Engineer: The target is a chitin-binding type-2 domain-containing protein from Teratosphaeria, possibly just one domain of it: MLTAMVGSSSTMHFSHVLPFVLLYYASNAIACKLYWGCSCAGKVTGNIDASATQLACTEFFGTFYDPSDYTCKAITYDNRMQNCKWLGKCEERTKIYGVYKDACD

The starting nanobody is: EVQLVESGGGLVQPGGSLRLSCVGSGRGYFFFSKGWYRQAPGQEPEFLARIEPQGNIEYADSVKGRFTISRDLAKSTVYLQMDYLKPEDTAVYYCNAARSGRGDEAWGQGTQVTVSS

In silico complex, binder last:
Amino acid sequence: MLTAMVGSSSTMHFSHVLPFVLLYYASNAIACKLYWGCSCAGKVTGNIDASATQLACTEFFGTFYDPSDYTCKAITYDNRMQNCKWLGKCEERTKIYGVYKDACD
Amino acid sequence: EVQLVESGGGLVQPGGSLRLSCVGSGRGYFFFSKGWYRQAPGQEPEFLARIEPQGNIEYADSVKGRFTISRDLAKSTVYLQMDYLKPEDTAVYYCNAARSGRGDEAWGQGTQVTVSS
Repeated sequence: MLTAMVGSSSTMHFSHVLPFVLLYYASNAIACKLYWGCSCAGKVTGNIDASATQLACTEFFGTFYDPSDYTCKAITYDNRMQNCKWLGKCEERTKIYGVYKDACD
Repeated sequence: EVQLVESGGGLVQPGGSLRLSCVGSGRGYFFFSKGWYRQAPGQEPEFLARIEPQGNIEYADSVKGRFTISRDLAKSTVYLQMDYLKPEDTAVYYCNAARSGRGDEAWGQGTQVTVSS
């Protein structure tokens, strides 16, 4: 039972919730890196959603959408995209939540 | 680099079935189109099936309805299910991965399929 790290404050008296929250945050923090190219892909299907990728790509300075491989690509090293922020834009721009994953390389 | 390893070939009787597997690895593998080709001795390579990153699937007319391409993303594996096999299907089967716009391409070593009594 992993209830120690977040603490069971009065607003978090659902003590059995803390382990899931901790695992969720830890997993997300470990997975976030910078990438040269990203796409929005269906979490279950793995299929790239080209429209979602194009929309998300507009949110990142110094990037362009490459229709030949359906990726948003950074122009420079400093314009590389963090995959967790990329996933956020897949969801934000489409208003579809919990369906996408980031596919970054 | 992307690397591909085929397995599942062998000897099967006419009318039988086989499932070929192609395990992929390497940077960017997810973004490659994956496909299957075959080559019989003295023949040109023949395209069989392809699955694109966006999910589109294409089959050659010669195998449509008998062969099915699929993938297991968690295992980085592409399959070719071959049903109602005929002696004419005897060939070396190759897995291919290609990424449009970059010119990147990878091939497996091939797996022999022999359809004979």

Where does it sit?

Analyst: All structures and outcomes here are computer predictions rather than measurements, and numbering runs sequentially along each chain. The site spans target strands, including Tyr70, Thr71 and Ala103 to Asp105, and loops at Thr45 to Ile48 and Ser68 to Asp69.

In the binder's CDR1, Phe30 and Phe31 lie against target Ile48 and Ala103. In CDR2, Pro53 forms a backbone-to-backbone hydrogen bond with target Ile48. Arg99 in CDR3 pairs with target Asp69 and Asp105, while CDR1's Arg27 also reaches Asp105.

Engineer: What does F31W/N56G do?

Analyst: It ranks lower than the start. Phe31 rests on target Ile48, Thr71 and Ala103 to Asp105, while CDR2's Asn56 has no steady contact. The variant cannot be placed reliably, so either the bulkier ring or the more flexible glycine could be responsible.

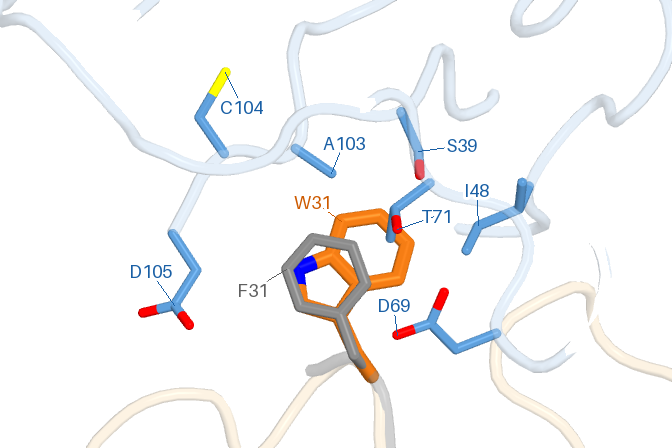
F31W laid onto the earlier pose near target Ile48, Thr71 and Ala103, with the old side chain gray, the new one orange and target residues blue. These views use one predicted model apiece and draw its polar contacts as dashes; the text follows the consensus of the predictions, so the two can differ.

Engineer: And F30Y/F31W?

Analyst: This also ranks lower than the start. Phe30 normally touches target Gly46, Ile48 and Ala103. Enlarging both neighboring rings may crowd that patch, but the new pose is too uncertain to tell.

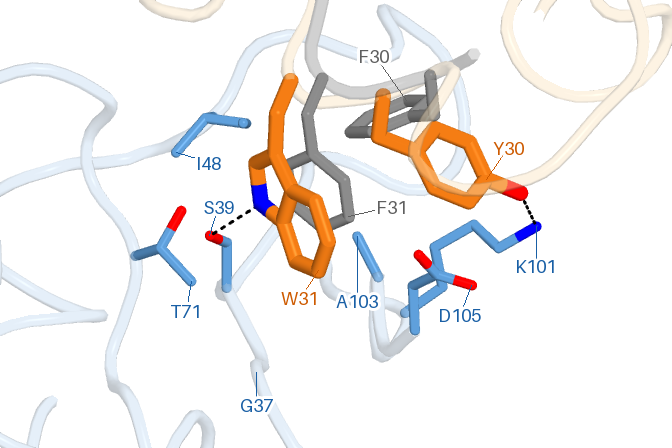
F30Y/F31W near target Ser39, Ile48 and Ala103.

Engineer: How about F30Y/Q54T/S100N?

Analyst: It ranks far higher and becomes the best design so far. Tyr30 keeps the contacts with target Ile48 and Ala103 and hydrogen-bonds to the Gly46 backbone. The shorter Thr54 loses glutamine's hydrogen bond to target Tyr70 but still touches it and Ile48. Asn100 only grazes target Ser68, much as serine does, while binder Gly101 gains a backbone hydrogen bond there. The added bonds may help, though no single change can take the credit.

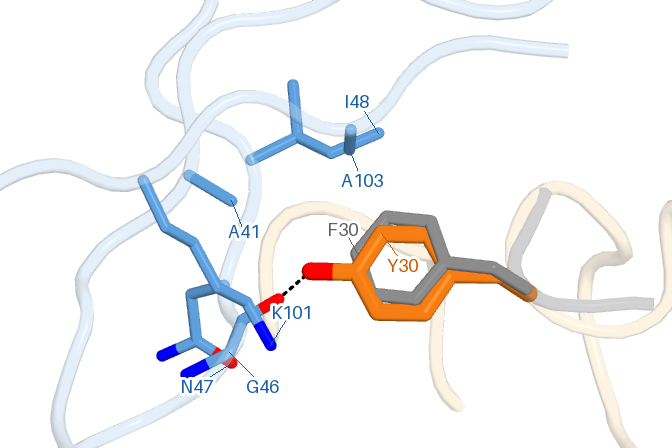
F30Y near target Gly46, Ile48 and Ala103.

Engineer: From there, what about Y30F/F32Y/N100P?

Analyst: The ranking is about level, so the best design so far stays. Phe30 loses the bond to target Gly46 but still covers the patch, position 32 makes no steady contact either way, and Pro100 brushes target Ser68 like asparagine. The Tyr30 hydroxyl seems dispensable in this setting.

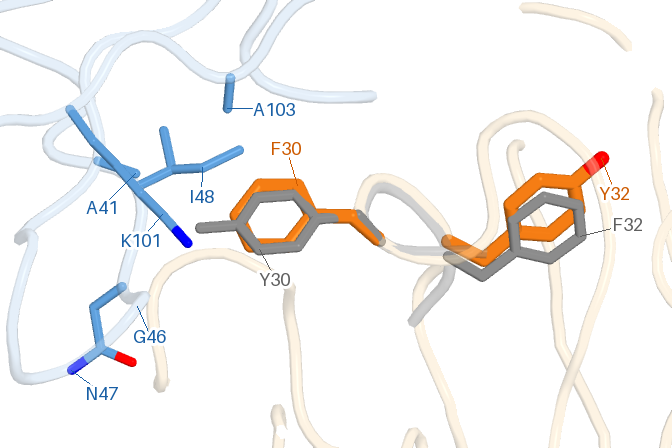
Y30F/F32Y with target Gly46, Ile48 and Ala103.

Engineer: What happens with G28N/G55L/G101S?

Analyst: It ranks far lower, with no dependable placement. Binder Gly28 and Gly55 skim target Asp105 and Asn47, respectively, and Gly101 bonds to target Ser68. Glycine permits backbone shapes that other residues resist, so these replacements may distort the loops.

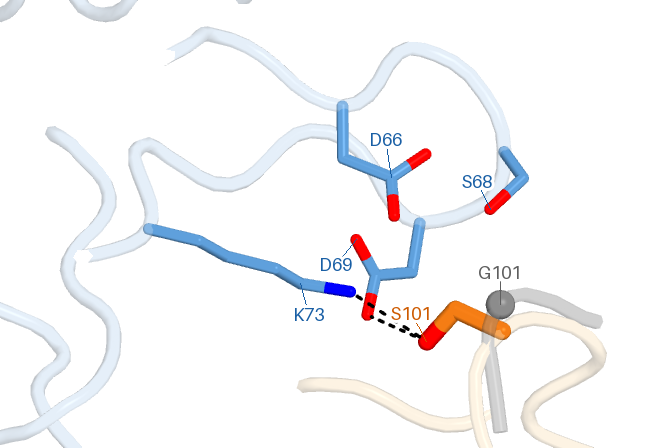
G101S near target Ser68 and Asp69.

Engineer: And F31L/T54S/G55D?

Analyst: Far lower too, and its pose is unresolved. Leucine removes the flat ring lying over target Ile48 and Ala103, serine trims the side chain touching target Tyr70, and aspartate puts a charge near target Asn47. Any of these could hurt.

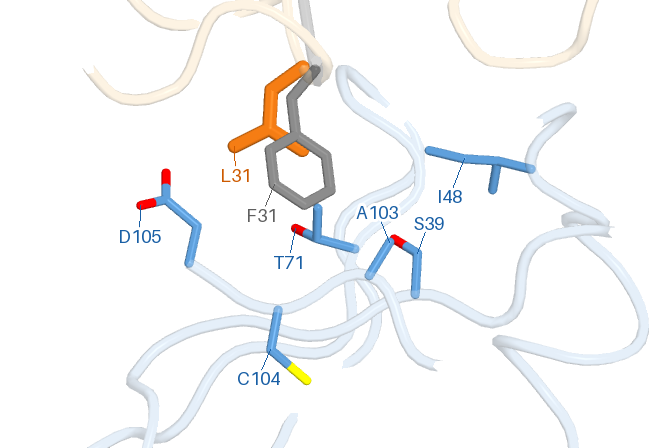
F31L laid onto the earlier pose near target Ile48, Thr71 and Ala103.

Engineer: What does Y29F/F31W/R102T give?

Analyst: A design that ranks higher and becomes the best so far. Trp31 keeps the contacts with target Ala103 to Asp105, loses Ile48 in this pose, and hydrogen-bonds to Ser39 and Thr71. Its ring NH offers a donor that phenylalanine lacks. Binder positions 29 and 102 make no steady contact before or after. Asn100 settles against target Ser68, while Arg99 loses its salt bridge to Asp105. Since both earlier Trp31 designs rank lower, its value probably depends on the accompanying residues.

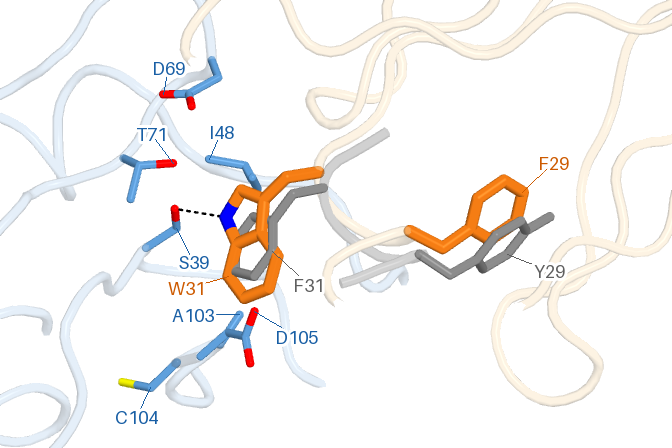
Y29F/F31W with target Ser39, Thr71 and Ala103.

Engineer: With those kept, how does F32Y/S33A/N56G fare?

Analyst: It ranks far lower and has no trustworthy pose. None of these binder positions touches the target steadily beforehand, so the contacts don't explain the drop.

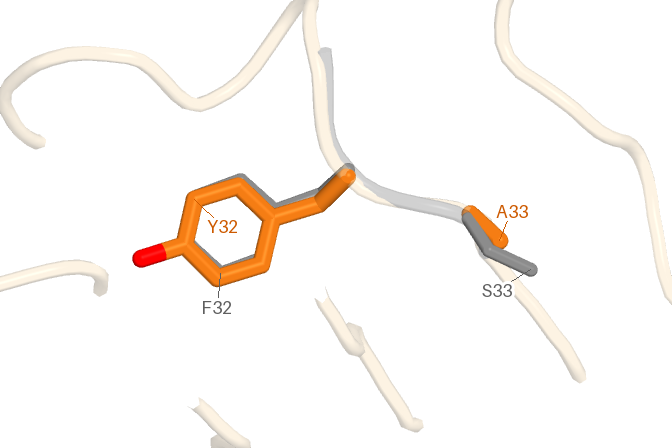
F32Y/S33A laid onto the earlier pose, with no target residue close enough to draw.

Engineer: What about E52L/P53L/R99H?

Analyst: Again far lower, with the placement in doubt. Glu52 only brushes target Tyr70, but Pro53 makes the backbone bond to Ile48, and Arg99 pairs with Asp69. Leucine lacks proline's rigidity, and histidine is shorter than arginine and mostly neutral, so both attachments may suffer.

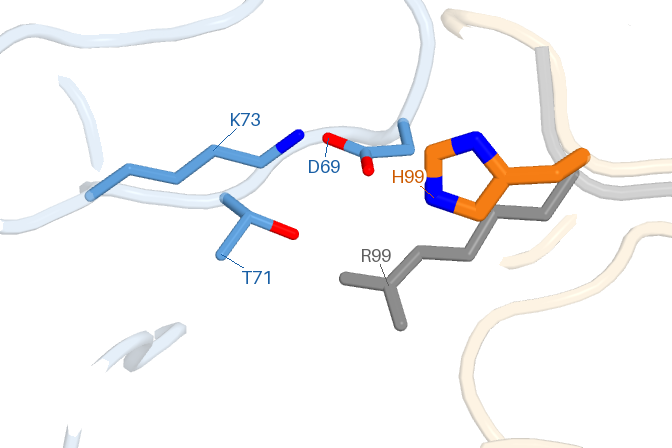
R99H laid onto the earlier pose near target Asp69, Thr71 and Lys73.

Engineer: And G28K/K34M?

Analyst: This ranks higher, making it the best design so far. Gly28 only skims target Asp105, whereas the long Lys28 hydrogen-bonds to the backbone of target Cys104. Position 34 has no steady contact as either residue. Binder Tyr30 gives up Ile48 and its Gly46 hydrogen bond to lie against target Ala41 and Gly46 and bond with target Lys101. Binder Arg27 loses its salt bridge. The new bonds may outweigh those losses, although Met34 could contribute indirectly.

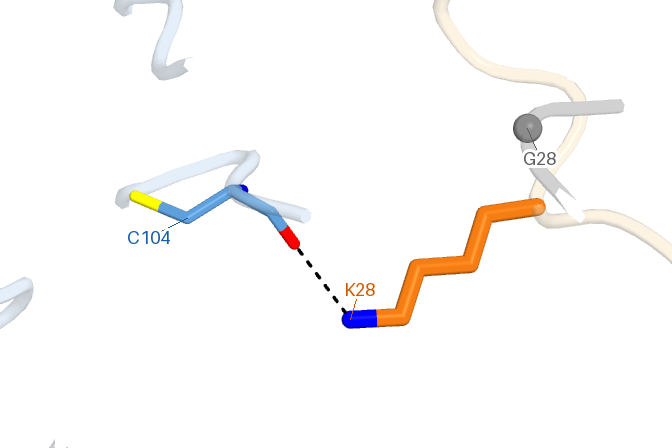
G28K beside target Cys104, with the old binder laid onto the new pose.

Engineer: Building on that, what does P53V/N100E/G101H do?

Analyst: It ranks far lower and cannot be positioned with confidence. Pro53 holds target Ile48 and Tyr70, Asn100 now has a backbone bond to Ser68, and binder Gly101 grazes that serine. Valine may loosen CDR2, and glutamate may be repelled by nearby target Asp69.

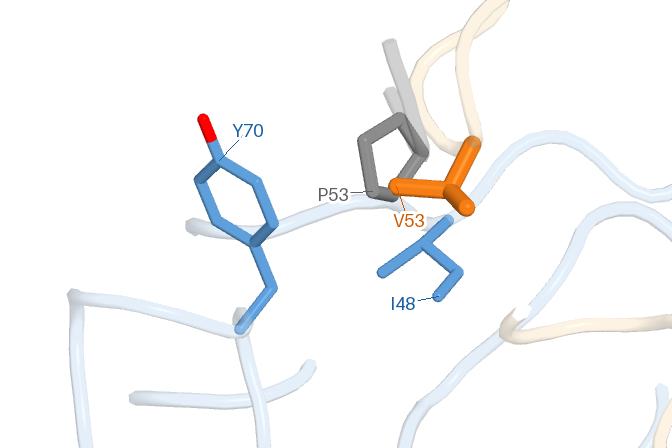
P53V near target Ile48 and Tyr70.

Engineer: How about Y30K/P53L/R99K?

Analyst: The ranking falls far lower, with no clear pose. Lys30 replaces a ring with a positive charge near target Lys101, and Pro53 is lost again. Lys99 keeps its charge but lacks the broad tip of arginine, which here engages target Asp69, Asp105 and Thr71. Each is a plausible cost.

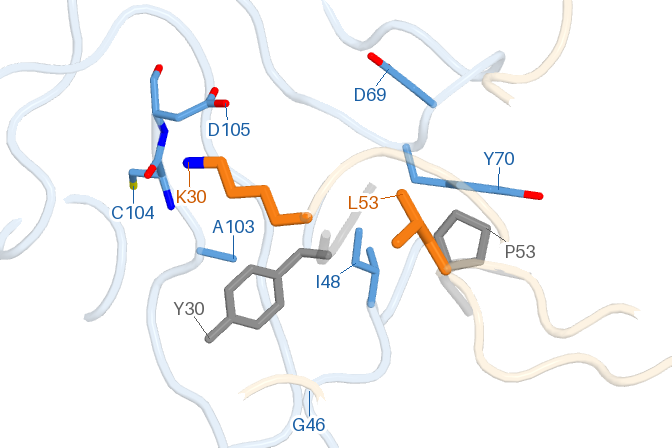
Y30K/P53L laid onto the earlier pose near target Gly46, Ile48 and Tyr70.

Engineer: And K28L/R99N/N100V?

Analyst: That one ranks far lower, its position uncertain. Leucine's side chain cannot bond to target Cys104, Asn99 cannot form salt bridges, and valine alters the residue against target Ser68. Losing polar attachments in both CDR1 and CDR3 is a likely cause.

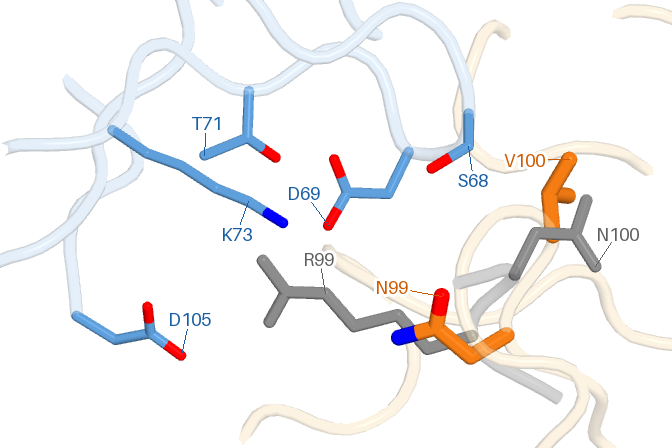
R99N/N100V laid onto the earlier pose near target Ser68, Asp69 and Asp105.

Engineer: What comes of Y30W/R99K/G101R?

Analyst: It ranks far lower. Trp30 touches only target Ala103, losing Ala41, Gly46 and the Lys101 bond. Lys99 still pairs with target Asp69 but misses Asp105 and Thr71, and Arg101 merely brushes Ser68. Binder Lys28 picks up target Asp105, and Trp31 reaches Gly37 and Cys38, apparently without compensating.

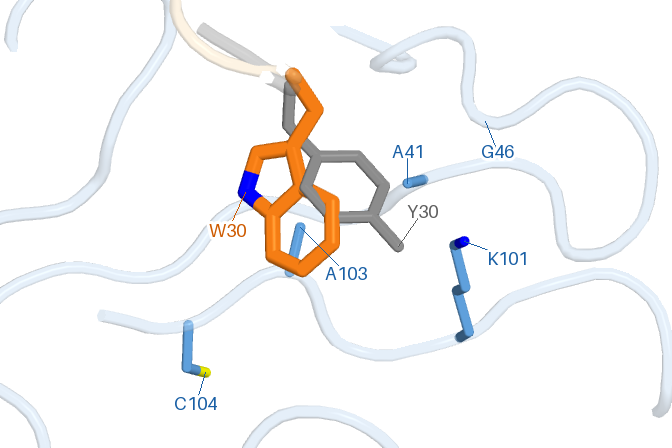
Y30W near target Ala41, Lys101 and Ala103.

Engineer: What about W31F/T54Q/N100S?

Analyst: These returns to starting residues rank far lower. Phe31 covers much the same surface but loses the hydrogen bonds to target Ser39 and Thr71. Gln54 regains its bond to target Tyr70, while Ser100 touches Ser68 without the backbone bond. Arg99 also loses its bond to target Thr71. Together these losses suggest that covering the surface is not enough.

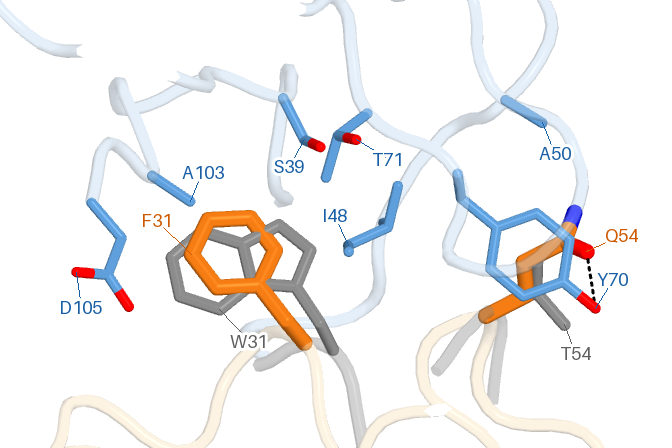
W31F/T54Q near target Ser39, Tyr70 and Thr71.

Engineer: And Y30W/G55S/N100V?

Analyst: Far lower as well. Trp30 lies against target Gly46, Lys101 and Ala103 but loses Ala41 and the hydrogen bond. Ser55 makes closer contact with target Asn47. Val100 keeps touching Ser68 without the backbone bond, and Lys28 lets go of Cys104. The added bulk seems a poor exchange for those bonds.

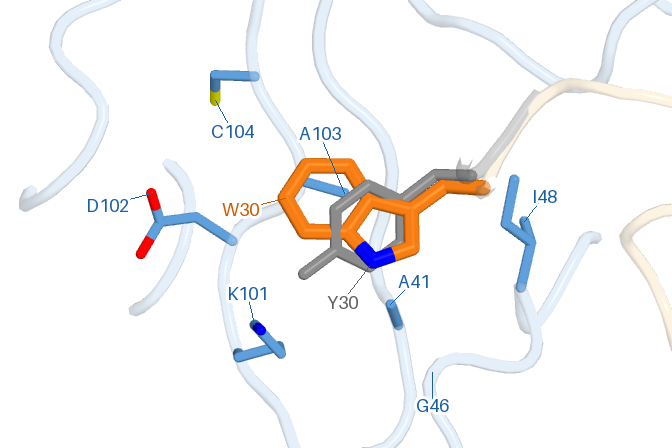
Y30W near target Gly46, Lys101 and Ala103.

Engineer: How does G55N/R99F/N100I do?

Analyst: It ranks far lower, without a reliable pose. Phenylalanine cannot pair with target Asp69 or Asp105, isoleucine puts a greasy group by Ser68, and asparagine replaces the glycine near Asn47. Hydrophobic residues probably suit this polar patch poorly.

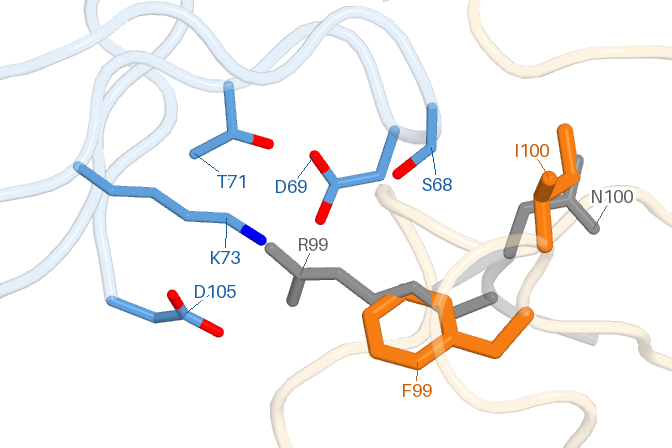
R99F/N100I laid onto the earlier pose near target Ser68, Asp69 and Asp105.

Engineer: And Y30G/W31F/N100S?

Analyst: This ranks far lower. Gly30 gives up all of tyrosine's contacts and only grazes target Ile48. Phe31 and Ser100 again stay in contact without their predecessors' hydrogen bonds, and Arg99 loses target Thr71. Arg99 also sits clear of the like-charged target Lys73, but any relief appears too small.

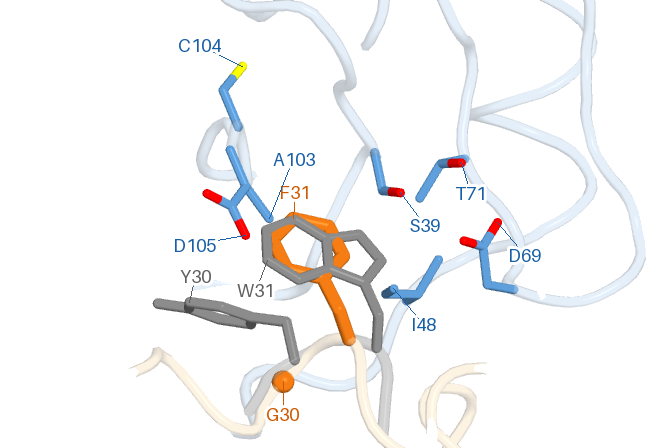
Y30G/W31F with target Ser39, Ile48 and Thr71.

Engineer: What does Y30F/T54S/G55A do?

Analyst: It ranks far lower, and its placement is unsettled. Phe30 lacks the hydroxyl for bonding to target Lys101, Ser54 offers less surface to Tyr70, and Ala55 restricts the backbone near Asn47. An earlier design tolerates Y30F, so either the hydroxyl matters more now or the CDR2 changes are responsible.

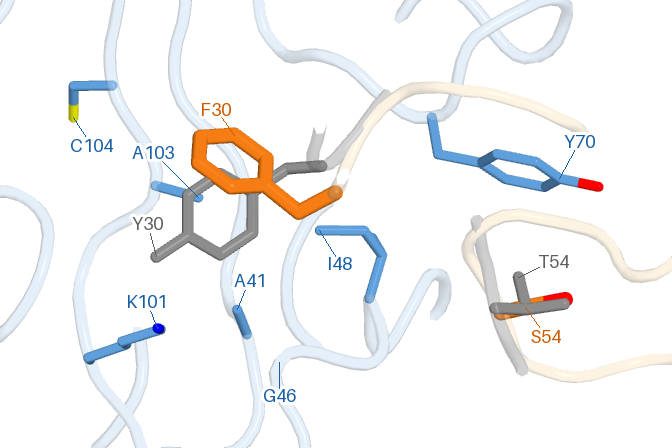
Y30F/T54S near target Tyr70, Lys101 and Ala103.

Engineer: Which design is best overall?

Analyst: The one carrying G28K/Y29F/F30Y/F31W/K34M/Q54T/S100N/R102T. It ranks far higher than the start and has a confidently predicted interface.

Its sequence is: EVQLVESGGGLVQPGGSLRLSCVGSGRKFYWFSMGWYRQAPGQEPEFLARIEPTGNIEYADSVKGRFTISRDLAKSTVYLQMDYLKPEDTAVYYCNAARNGTGDEAWGQGTQVTVSS

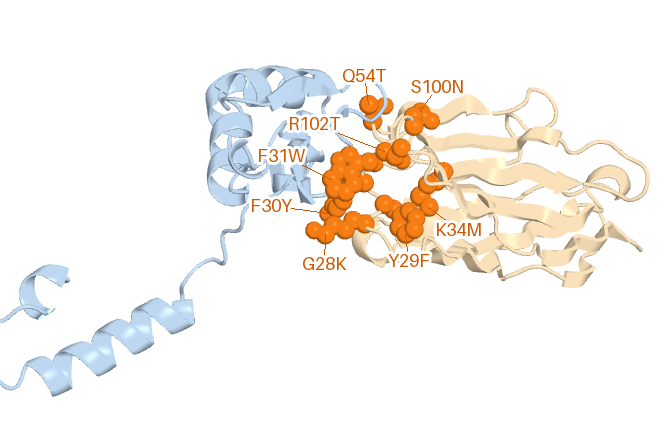
The final complex, with the target pale blue, the binder pale orange and side chains that differ from the start as orange spheres.

Engineer: So what does this target want from a binder?

Analyst: The predictions favor aromatic residues in CDR1 that also hydrogen-bond: Tyr30 over target Ala41, Gly46 and Ala103, bonding to Lys101, and Trp31 over Ile48 and Ala103 to Asp105, bonding to Ser39 and Thr71. Beside them, Lys28 supplies a long donor for the target's Cys104 backbone.

In CDR2, they favor Pro53 for the backbone bond to target Ile48, a compact Thr54 against Tyr70, and glycine at 55. In CDR3, Arg99 spans target Asp69, Asp105 and Thr71 despite nearby Lys73, and Asn100 sits against Ser68. The binder's framework adds Arg71 bonding to target Asn47 and Leu73 against Gly46.

They disfavor designs that replace binder Pro53, Gly55, Arg99 or Gly101, put tryptophan, lysine or glycine at 30, or trade hydrogen bonds for hydrophobic bulk. Because every design combines changes, these preferences are inferred from combinations and may not hold for each change alone.